# Designing an antibody Fv against ribosomal protein bL9

The target is large ribosomal subunit protein bL9 from the Parcubacteria group.

Target sequence: MKVILLKDIKGVGKRFEEKEISDGYANNFLIPKKLVMSLSDASIASVKNLKEQEKRVQEKRGEMMSQSISKLKDVKLTTFMKANENGSLFSSLNKKKISELLKKEGIEIDPEHIKLEEPIKETGSFKIPVSIGEEKETYFTLEINPLLD

Starting Fv, numbered sequentially along each chain: VH: EVQLQESGPSLVKPSQTLSLTCSVTGDSFSNGAWSWIRKFPGNKLEYMGYIDPSDETFYHPSLKSRISITRDTSKNQHYLQLSSVTTEDTATYYCANNLGDYWGEGTLVTVSA VL: DIVLTQSPATLSVTPGDSVSLSCRASQSDLIVSHWYQQKSHESPRLLIKYLSILESGIPSRFSGSGSGTDFTLSINSVETEDFGMYFCQQDYDDLRTFGGGTKLEIK

Predicted complex (target, then binder):
Amino acid sequence: MKVILLKDIKGVGKRFEEKEISDGYANNFLIPKKLVMSLSDASIASVKNLKEQEKRVQEKRGEMMSQSISKLKDVKLTTFMKANENGSLFSSLNKKKISELLKKEGIEIDPEHIKLEEPIKETGSFKIPVSIGEEKETYFTLEINPLLD
Amino acid sequence: EVQLQESGPSLVKPSQTLSLTCSVTGDSFSNGAWSWIRKFPGNKLEYMGYIDPSDETFYHPSLKSRISITRDTSKNQHYLQLSSVTTEDTATYYCANNLGDYWGEGTLVTVSA
Amino acid sequence: DIVLTQSPATLSVTPGDSVSLSCRASQSDLIVSHWYQQKSHESPRLLIKYLSILESGIPSRFSGSGSGTDFTLSINSVETEDFGMYFCQQDYDDLRTFGGGTKLEIK
């Protein structure tokens, strides 16, 4: 039977794709789980509306995130961490910790968008790359100063 | 055609466990997914959760520590258990299929000392 | 969490009137709405699924539409059997939240 997917389904397809599925699999598993609905003129029309709304929402989110990232370009963030006499940190600074520091400054960037290959292990000034998917990278400056005892 | 019927106690004391059974009759029902919904005094509906054909469940976060939905396909029954009830759990309880096109008649459960 | 606000809370009409019931979502994300009717002493009955798909056996005087955060159930020429409660439901996430309902009553 022909169906429209309501969610991404591994090995079958992506949300809102039209697919041909065996009647048994569709009727006994996918439809009851609300993963698909049967194909009809009414379901096609309803899905077209949902697709257009999803596209507008994703475009608006992309614009808002691009504005947030471009504001980040000139930001200098300063933090204090315990370090030895040579400037080595006792606890390394990873993407998750950096995301938490940005959040304290009112900037919400998920750790996955912070393009840090290895945790930072020393004091100093670092350019931290940030990007979303295939959009252009930007940088902010993270300054890590030794915490005085 | 599919028919659903709730059964269980109409009166439960605070702190007890509410246990309801949904009995399902009709064609091709053994592979279904099943939901529980309740209607509070004042006409507010709350979707409580569901169980799917793979025995995977979803529970409303406010109920997650107290709710269990299970099924017995050999009896064509599915069950709701709600532990530690209070008077705020007084409602009409419905079972339905996951698509929402078949509903039971509903059963009023009063939680009172 | 998605909140659905239905308006008006009560709508009084004469049979033969055409009416529109409003449901508004608290956010503009991809919201999928369903509509249910519940008459006195009856269980809810699915009318409209996925914005505008009429459920089998439901009269063609019922229709659904949606744009952005606003969803509408329309009844063209209300009949006496149509009086009762009407609920919208979101099916964007597994919470499947219901609106507060609109009571359609005889004037």
């Amino acid at each position: 039977m022909k169906v429209i997917l309501l969610k991404d389904i591994k090995g079958v397809g992506k949300r809102f794709e039209e697919k041909e599925i065996s009647d048994g699999y569709a009727n006994n598993f996918l439809i009851p789980k609300k993963l698909v609905m049967s194909l009809s003129d009414a379901s096609i029309a309803s899905v077209k509306n949902l697709k257009e709304q999803e596209k507008r929402v994703q475009e608006k989110r992309g614009e808002m995130m691009s504005q947030s990232i471009s504001k980040l370009k000139d930001v200098k963030l300063t933090t204090f961490m315990k370090a030895n006499e040579n400037g080595s940190l006792f606890s390394s600074l990873n993407k998750k910790k950096i995301s938490e520091l940005l959040k304290k400054e009112g900037i919400e960037i998920d750790p996955e968008h912070i393009k840090l290959e290895e945790p930072i292990k020393e004091t100093g000034s670092f350019k931290i790359p940030v990007s979303i998917g295939e959009e252009k990278e930007t940088y902010f400056t993270l300054e890590i100063n030794p915490l005085l005892d | 055609e599919v028919q659903l019927q709730e059964s269980g106690p109409s009166l439960v004391k605070p702190s007890q466990t509410l246990s309801l059974t949904c009995s399902v009759t009709g064609d091709s029902f053994s592979n279904g997914a099943w939901s529980w919904i309740r209607k509070f005094p004042g006409n507010k509906l709350e979707y409580m959760g569901y169980i799917d054909p793979s025995d995977e469940t979803f529970y409303h976060p406010s109920l997650k520590s107290r709710i269990s939905i299970t099924r017995d396909t050999s009896k064509n029954q599915h069950y709701l258990q709600l532990s530690s009830v209070t008077t705020e759990d007084t409602a009409t309880y419905y079972c339905a299929n996951n698509l929402g096109d078949y509903w039971g008649e509903g059963t009023l459960v009063t939680v009172s000392a | 969490d998605i909140v659905l606000t239905q308006s008006p809370a009560t709508l009084s009409v004469t049979p033969g009137d055409s009416v529109s019931l409003s449901c508004r979502a608290s956010q503009s994300d991809l919201i999928v709405s369903h509509w249910y009717q519940q008459k006195s002493h009856e269980s809810p009955r699915l009318l409209i699924k996925y914005l505008s798909i009429l459920e089998s056996g439901i009269p063609s005087r019922f229709s659904g539409s949606g744009s952005g955060t606003d969803f509408t159930l329309s009844i063209n020429s209300v009949e006496t059997e149509d009086f009762g409660m009407y609920f919208c439901q979101q099916d964007y996430d597994d919470l499947r939240t219901f609106g507060g309902g609109t009571k359609l009553e005889i004037k």

Every structure and binding effect described here is computed rather than measured.

## 1. Light S28->V and light D91->T

Problem: Light S28 grazes target V57, and light D91 forms a salt bridge with target K34. Do S28->V and D91->T leave the target bound more firmly than the parent sequence does?

Solution: No, less firmly, by prediction, so both are dropped. No reliable pose emerges. Losing the charge opposite K34 is a plausible cause, but neither substitution is tested alone.

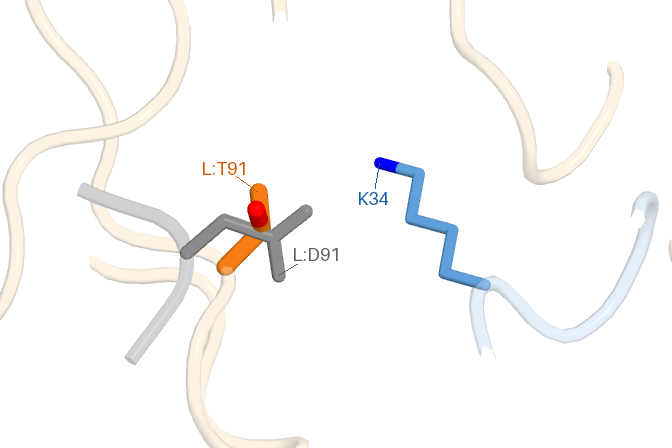
Light D91->T beside target K34, with the old side chain gray, the new one orange and the target blue. In every panel, a dashed line is a polar contact in that particular model; the text goes by what most predictions agree on, which may be fewer bonds.

## 2. Light D29->L

Problem: Light D29, in CDR-L1, makes a salt bridge with target R61, and its backbone hydrogen-bonds to target Q53. What's the verdict on D29->L?

Solution: Unfavourable, with weaker predicted binding, and the parent sequence stays. The pose is uncertain, but leucine cannot form the salt bridge and presumably offers too little in exchange.

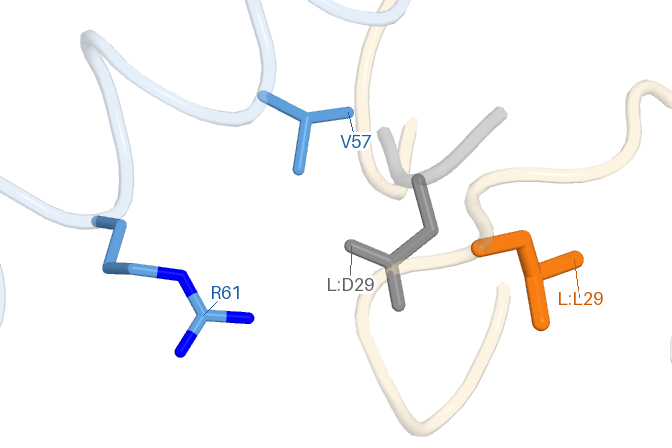
Light D29->L with target V57 and R61.

## 3. Heavy E56->S and light I31->L

Problem: Heavy E56 lightly touches target K33, while light I31 brushes target L50 and Q53. What verdict would you give E56->S with I31->L?

Solution: Unfavourable; computed binding goes down, and neither is kept. The variant cannot be placed confidently, and such marginal original contacts do not explain the loss.

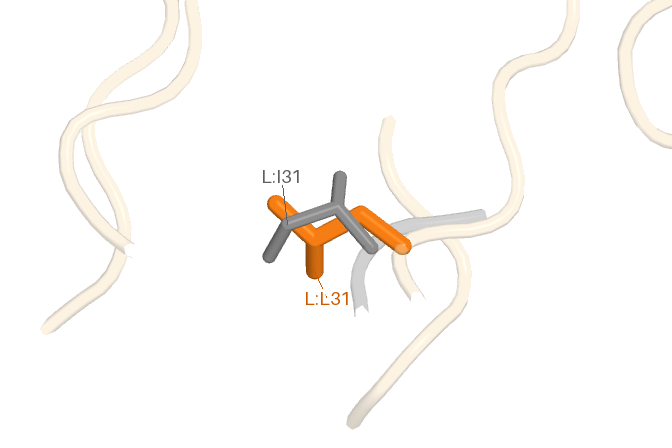
Light I31->L laid onto the parent pose, with no target residue close enough to draw.

## 4. Heavy A33->I and light L30->I

Problem: Heavy A33 rests on target P32, and light L30 lies against target R15 and E54. Does the variant with A33->I and L30->I outperform the parent sequence at binding?

Solution: No, it is predicted to underperform and is set aside. Its contacts are unresolved. Isoleucine branches near the backbone and might fit either site poorly.

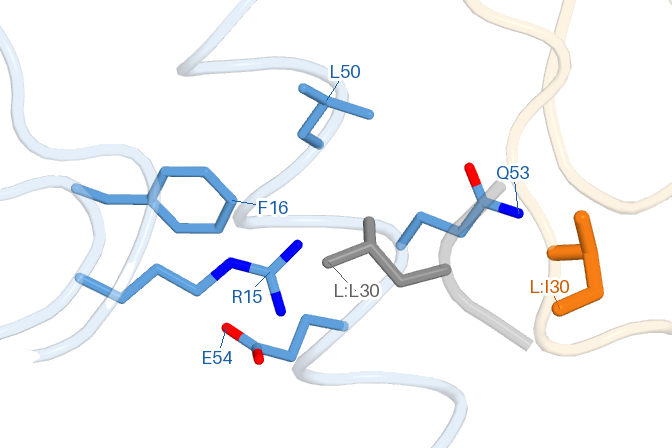
Light L30->I on the parent pose, among target R15, F16, L50, Q53 and E54.

## 5. Light Y50->N

Problem: Light Y50, in CDR-L2, packs against target L6 and M37, with a backbone hydrogen bond to target S46. Is the Y50->N variant going to bind worse?

Solution: Yes, worse, according to the model, so tyrosine stays. There is no dependable pose, but a small polar amide probably cannot cover this hydrophobic patch as the ring does.

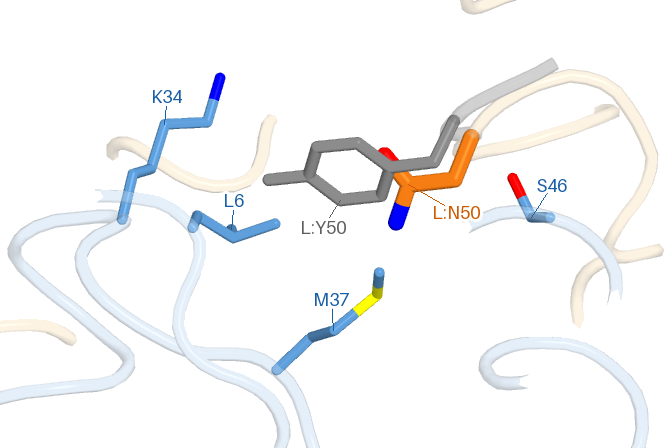
Light Y50->N on the parent pose, with target L6, K34, M37 and S46.

## 6. Heavy A33->W and light D29->G

Problem: Heavy A33 contacts target P32, and light D29 engages target Q53 and R61. Could A33->W with D29->G weaken the interaction?

Solution: Yes, the pair is expected to weaken it and is discarded. No clear pose results. Tryptophan may crowd P32, while glycine removes a charge and may loosen CDR-L1; either could be responsible.

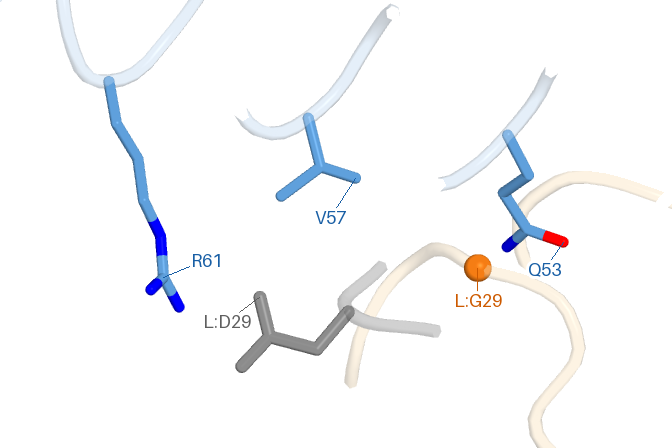
Light D29->G on the parent pose, near target Q53, V57 and R61.

## 7. Light L30->H

Problem: Light L30, in CDR-L1, leans on target R15 and E54. Does L30->H hold the target more firmly than the parent sequence does?

Solution: No, the predicted hold is weaker, and leucine remains. The new contacts are uncertain. Leucine may suit the nonpolar stems of these charged side chains better than a rigid, polar ring does.

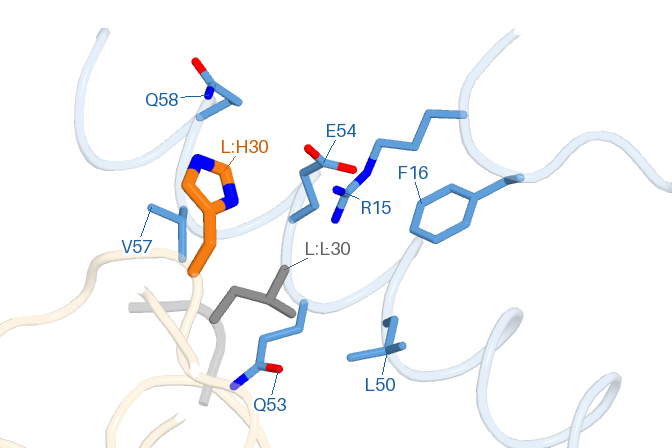
Light L30->H amid target residues including R15, F16, L50 and E54.

## 8. Heavy N98->K and light D29->N

Problem: Heavy N98, in CDR-H3, hydrogen-bonds to the backbone of target P32 and, through its own backbone, to target K34. Light D29 contacts target Q53 and R61. What's the verdict on N98->K with D29->N?

Solution: Unfavourable, with weaker modelled binding, so both are dropped. No trustworthy pose is found. Both substitutions make the binder more positive near basic target residues, which may hurt, though their effects cannot be separated.

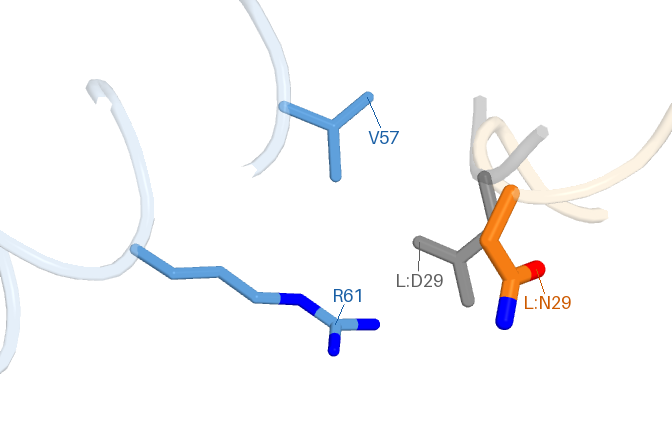
Light D29->N on the parent pose, with target V57 and R61.

## 9. Light D29->F

Problem: Light D29 still pairs with target R61 and hydrogen-bonds to target Q53. What verdict would you give D29->F?

Solution: Neutral; predicted binding is about flat, and the parent sequence stays. The new ring lies on target V57. Elsewhere, heavy P53 gains contact with target F29, and heavy N31 loses its hydrogen bond to target N28. New packing may offset the lost polar contacts, so the R61 salt bridge appears replaceable.

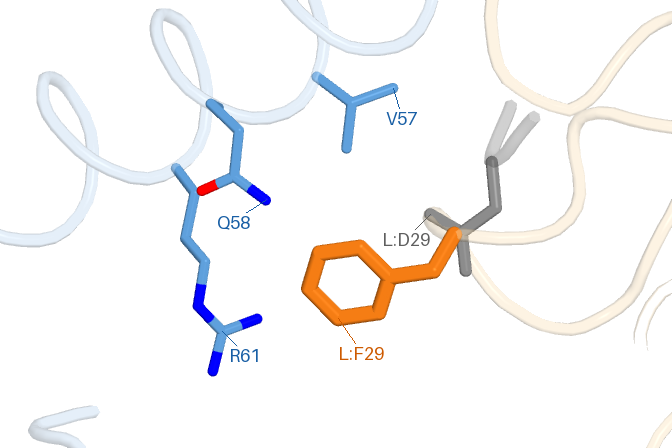
Light D29->F with target V57, Q58 and R61.

## 10. Heavy S54->D

Problem: Heavy S54, in CDR-H2, only just reaches target F29 and K33. Does the S54->D variant outperform the parent sequence at binding?

Solution: Yes, it outperforms in the prediction and becomes the parent sequence. Heavy D54 packs against target F29 and forms a salt bridge with K33. The gain probably comes from giving this lysine another acidic partner alongside heavy D52.

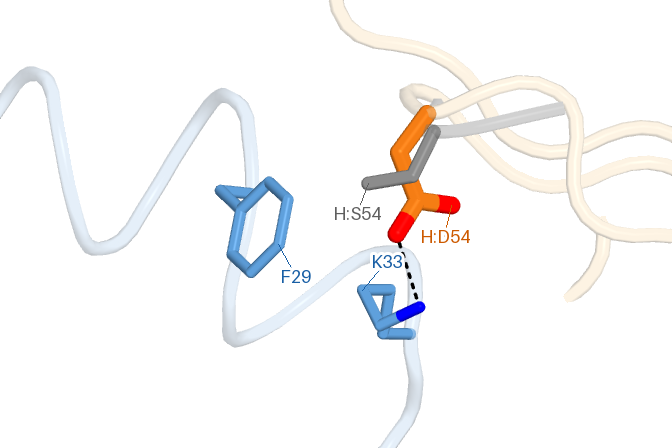
Heavy S54->D beside target F29 and K33.

## 11. Light V32->F

Problem: Light V32, in CDR-L1, sits against target L50. Is the V32->F variant going to bind worse than the parent sequence?

Solution: No, it is predicted to bind better, and the substitution is carried forward. Light F32 now contacts target L6 and K7. Nearby, light I31 gains packing with target L6 and F16, and light D29 gains a salt bridge with target R15. The larger ring seems to reseat the loop against a broader nonpolar surface.

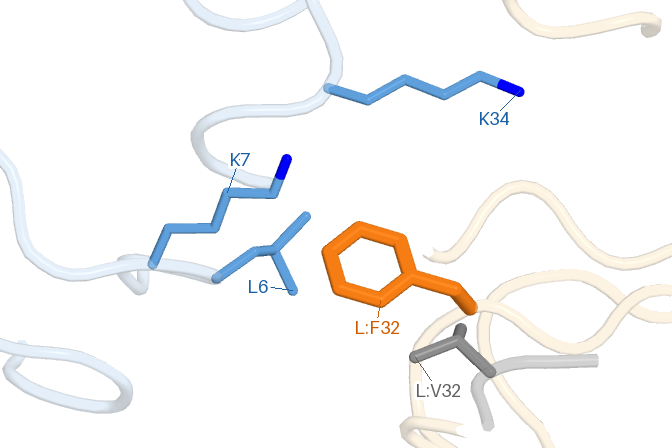
Light V32->F with target L6, K7 and K34, the old binder laid onto the new pose.

## 12. Heavy D55->G and heavy L99->M

Problem: Heavy D55, in CDR-H2, has no consistent target contact, while heavy L99, in CDR-H3, rests on target I31 and K34. Could D55->G with L99->M weaken the interaction?

Solution: Unlikely; the pair is expected to strengthen it, and both join the parent sequence. Heavy M99 keeps the same partners, G55 makes no lasting contact, and heavy N31 regains packing with target N28. Flexible methionine may fit more snugly, or glycine may relax its loop, but neither can be credited alone.

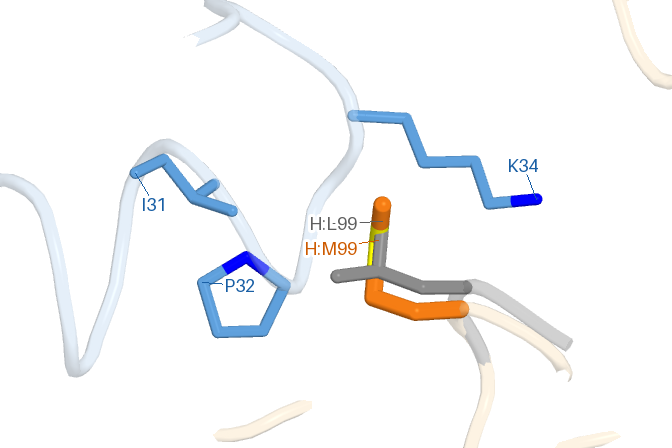
Heavy L99->M with target I31, P32 and K34.

## 13. Heavy N31->S

Problem: Heavy N31, in CDR-H1, lies against target N28. Does N31->S leave the target bound more firmly than the parent sequence does?

Solution: No, about as firmly in the model, so asparagine stays. Serine also touches N28, suggesting that this contact does not need the amide.

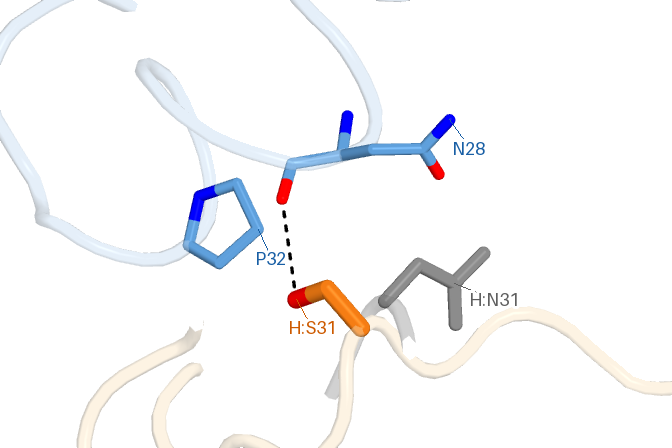
Heavy N31->S near target N28 and P32.

## 14. Light D91->Y

Problem: Light D91, in CDR-L3, packs against target K34 and forms a salt bridge with it. What's the verdict on D91->Y?

Solution: Strongly unfavourable, with far weaker predicted binding, and aspartate is retained. No reliable pose emerges. Tyrosine removes the charge, as threonine does in variant 1, and its bulk may also crowd the lysine.

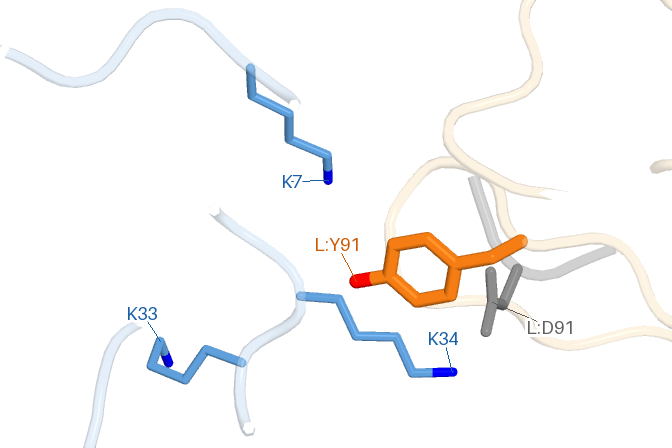
Light D91->Y on the parent pose, with target K7, K33 and K34.

## The final design and what the target wants

The best design is variant 12, carrying heavy S54->D, D55->G and L99->M, plus light V32->F. It is predicted to bind far better than the start, with moderate confidence in its interface.

Final sequence: VH: EVQLQESGPSLVKPSQTLSLTCSVTGDSFSNGAWSWIRKFPGNKLEYMGYIDPDGETFYHPSLKSRISITRDTSKNQHYLQLSSVTTEDTATYYCANNMGDYWGEGTLVTVSA VL: DIVLTQSPATLSVTPGDSVSLSCRASQSDLIFSHWYQQKSHESPRLLIKYLSILESGIPSRFSGSGSGTDFTLSINSVETEDFGMYFCQQDYDDLRTFGGGTKLEIK

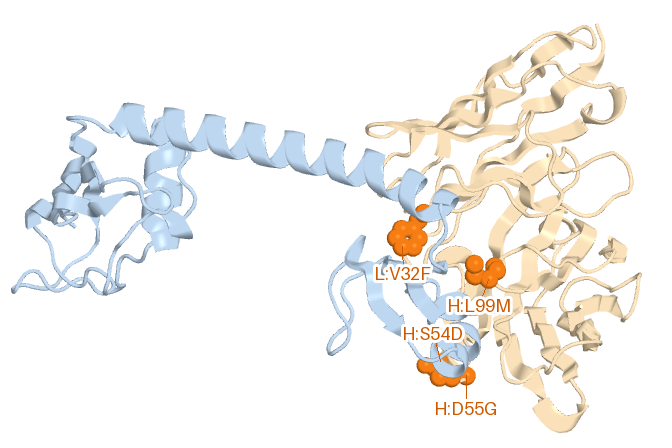
The final complex, with the target pale blue, the binder pale orange and the changed side chains as orange spheres.

The predictions favour acidic side chains facing the target's neighbouring lysines: heavy D52 and D54 for K33, and light D91 for K34. Beside these, they favour keeping heavy N98, whose backbone hydrogen-bonds to K34, and a flexible nonpolar residue at heavy 99 against target I31. Methionine there is supported only together with heavy G55.

They also favour aromatic rings at light 32 and 50, covering target L6, K7 and M37, backed by aliphatic light L30 and I31 around target L50 and F16. There is some latitude at heavy 31, which accepts serine, and at light 29, which accepts phenylalanine but not leucine.

On these predictions, avoid tyrosine at light 91 above all, along with asparagine at light 50 and histidine at light 30. Bulky residues at heavy 33 and lysine at heavy 98 are suspect, though they appear only in paired substitutions.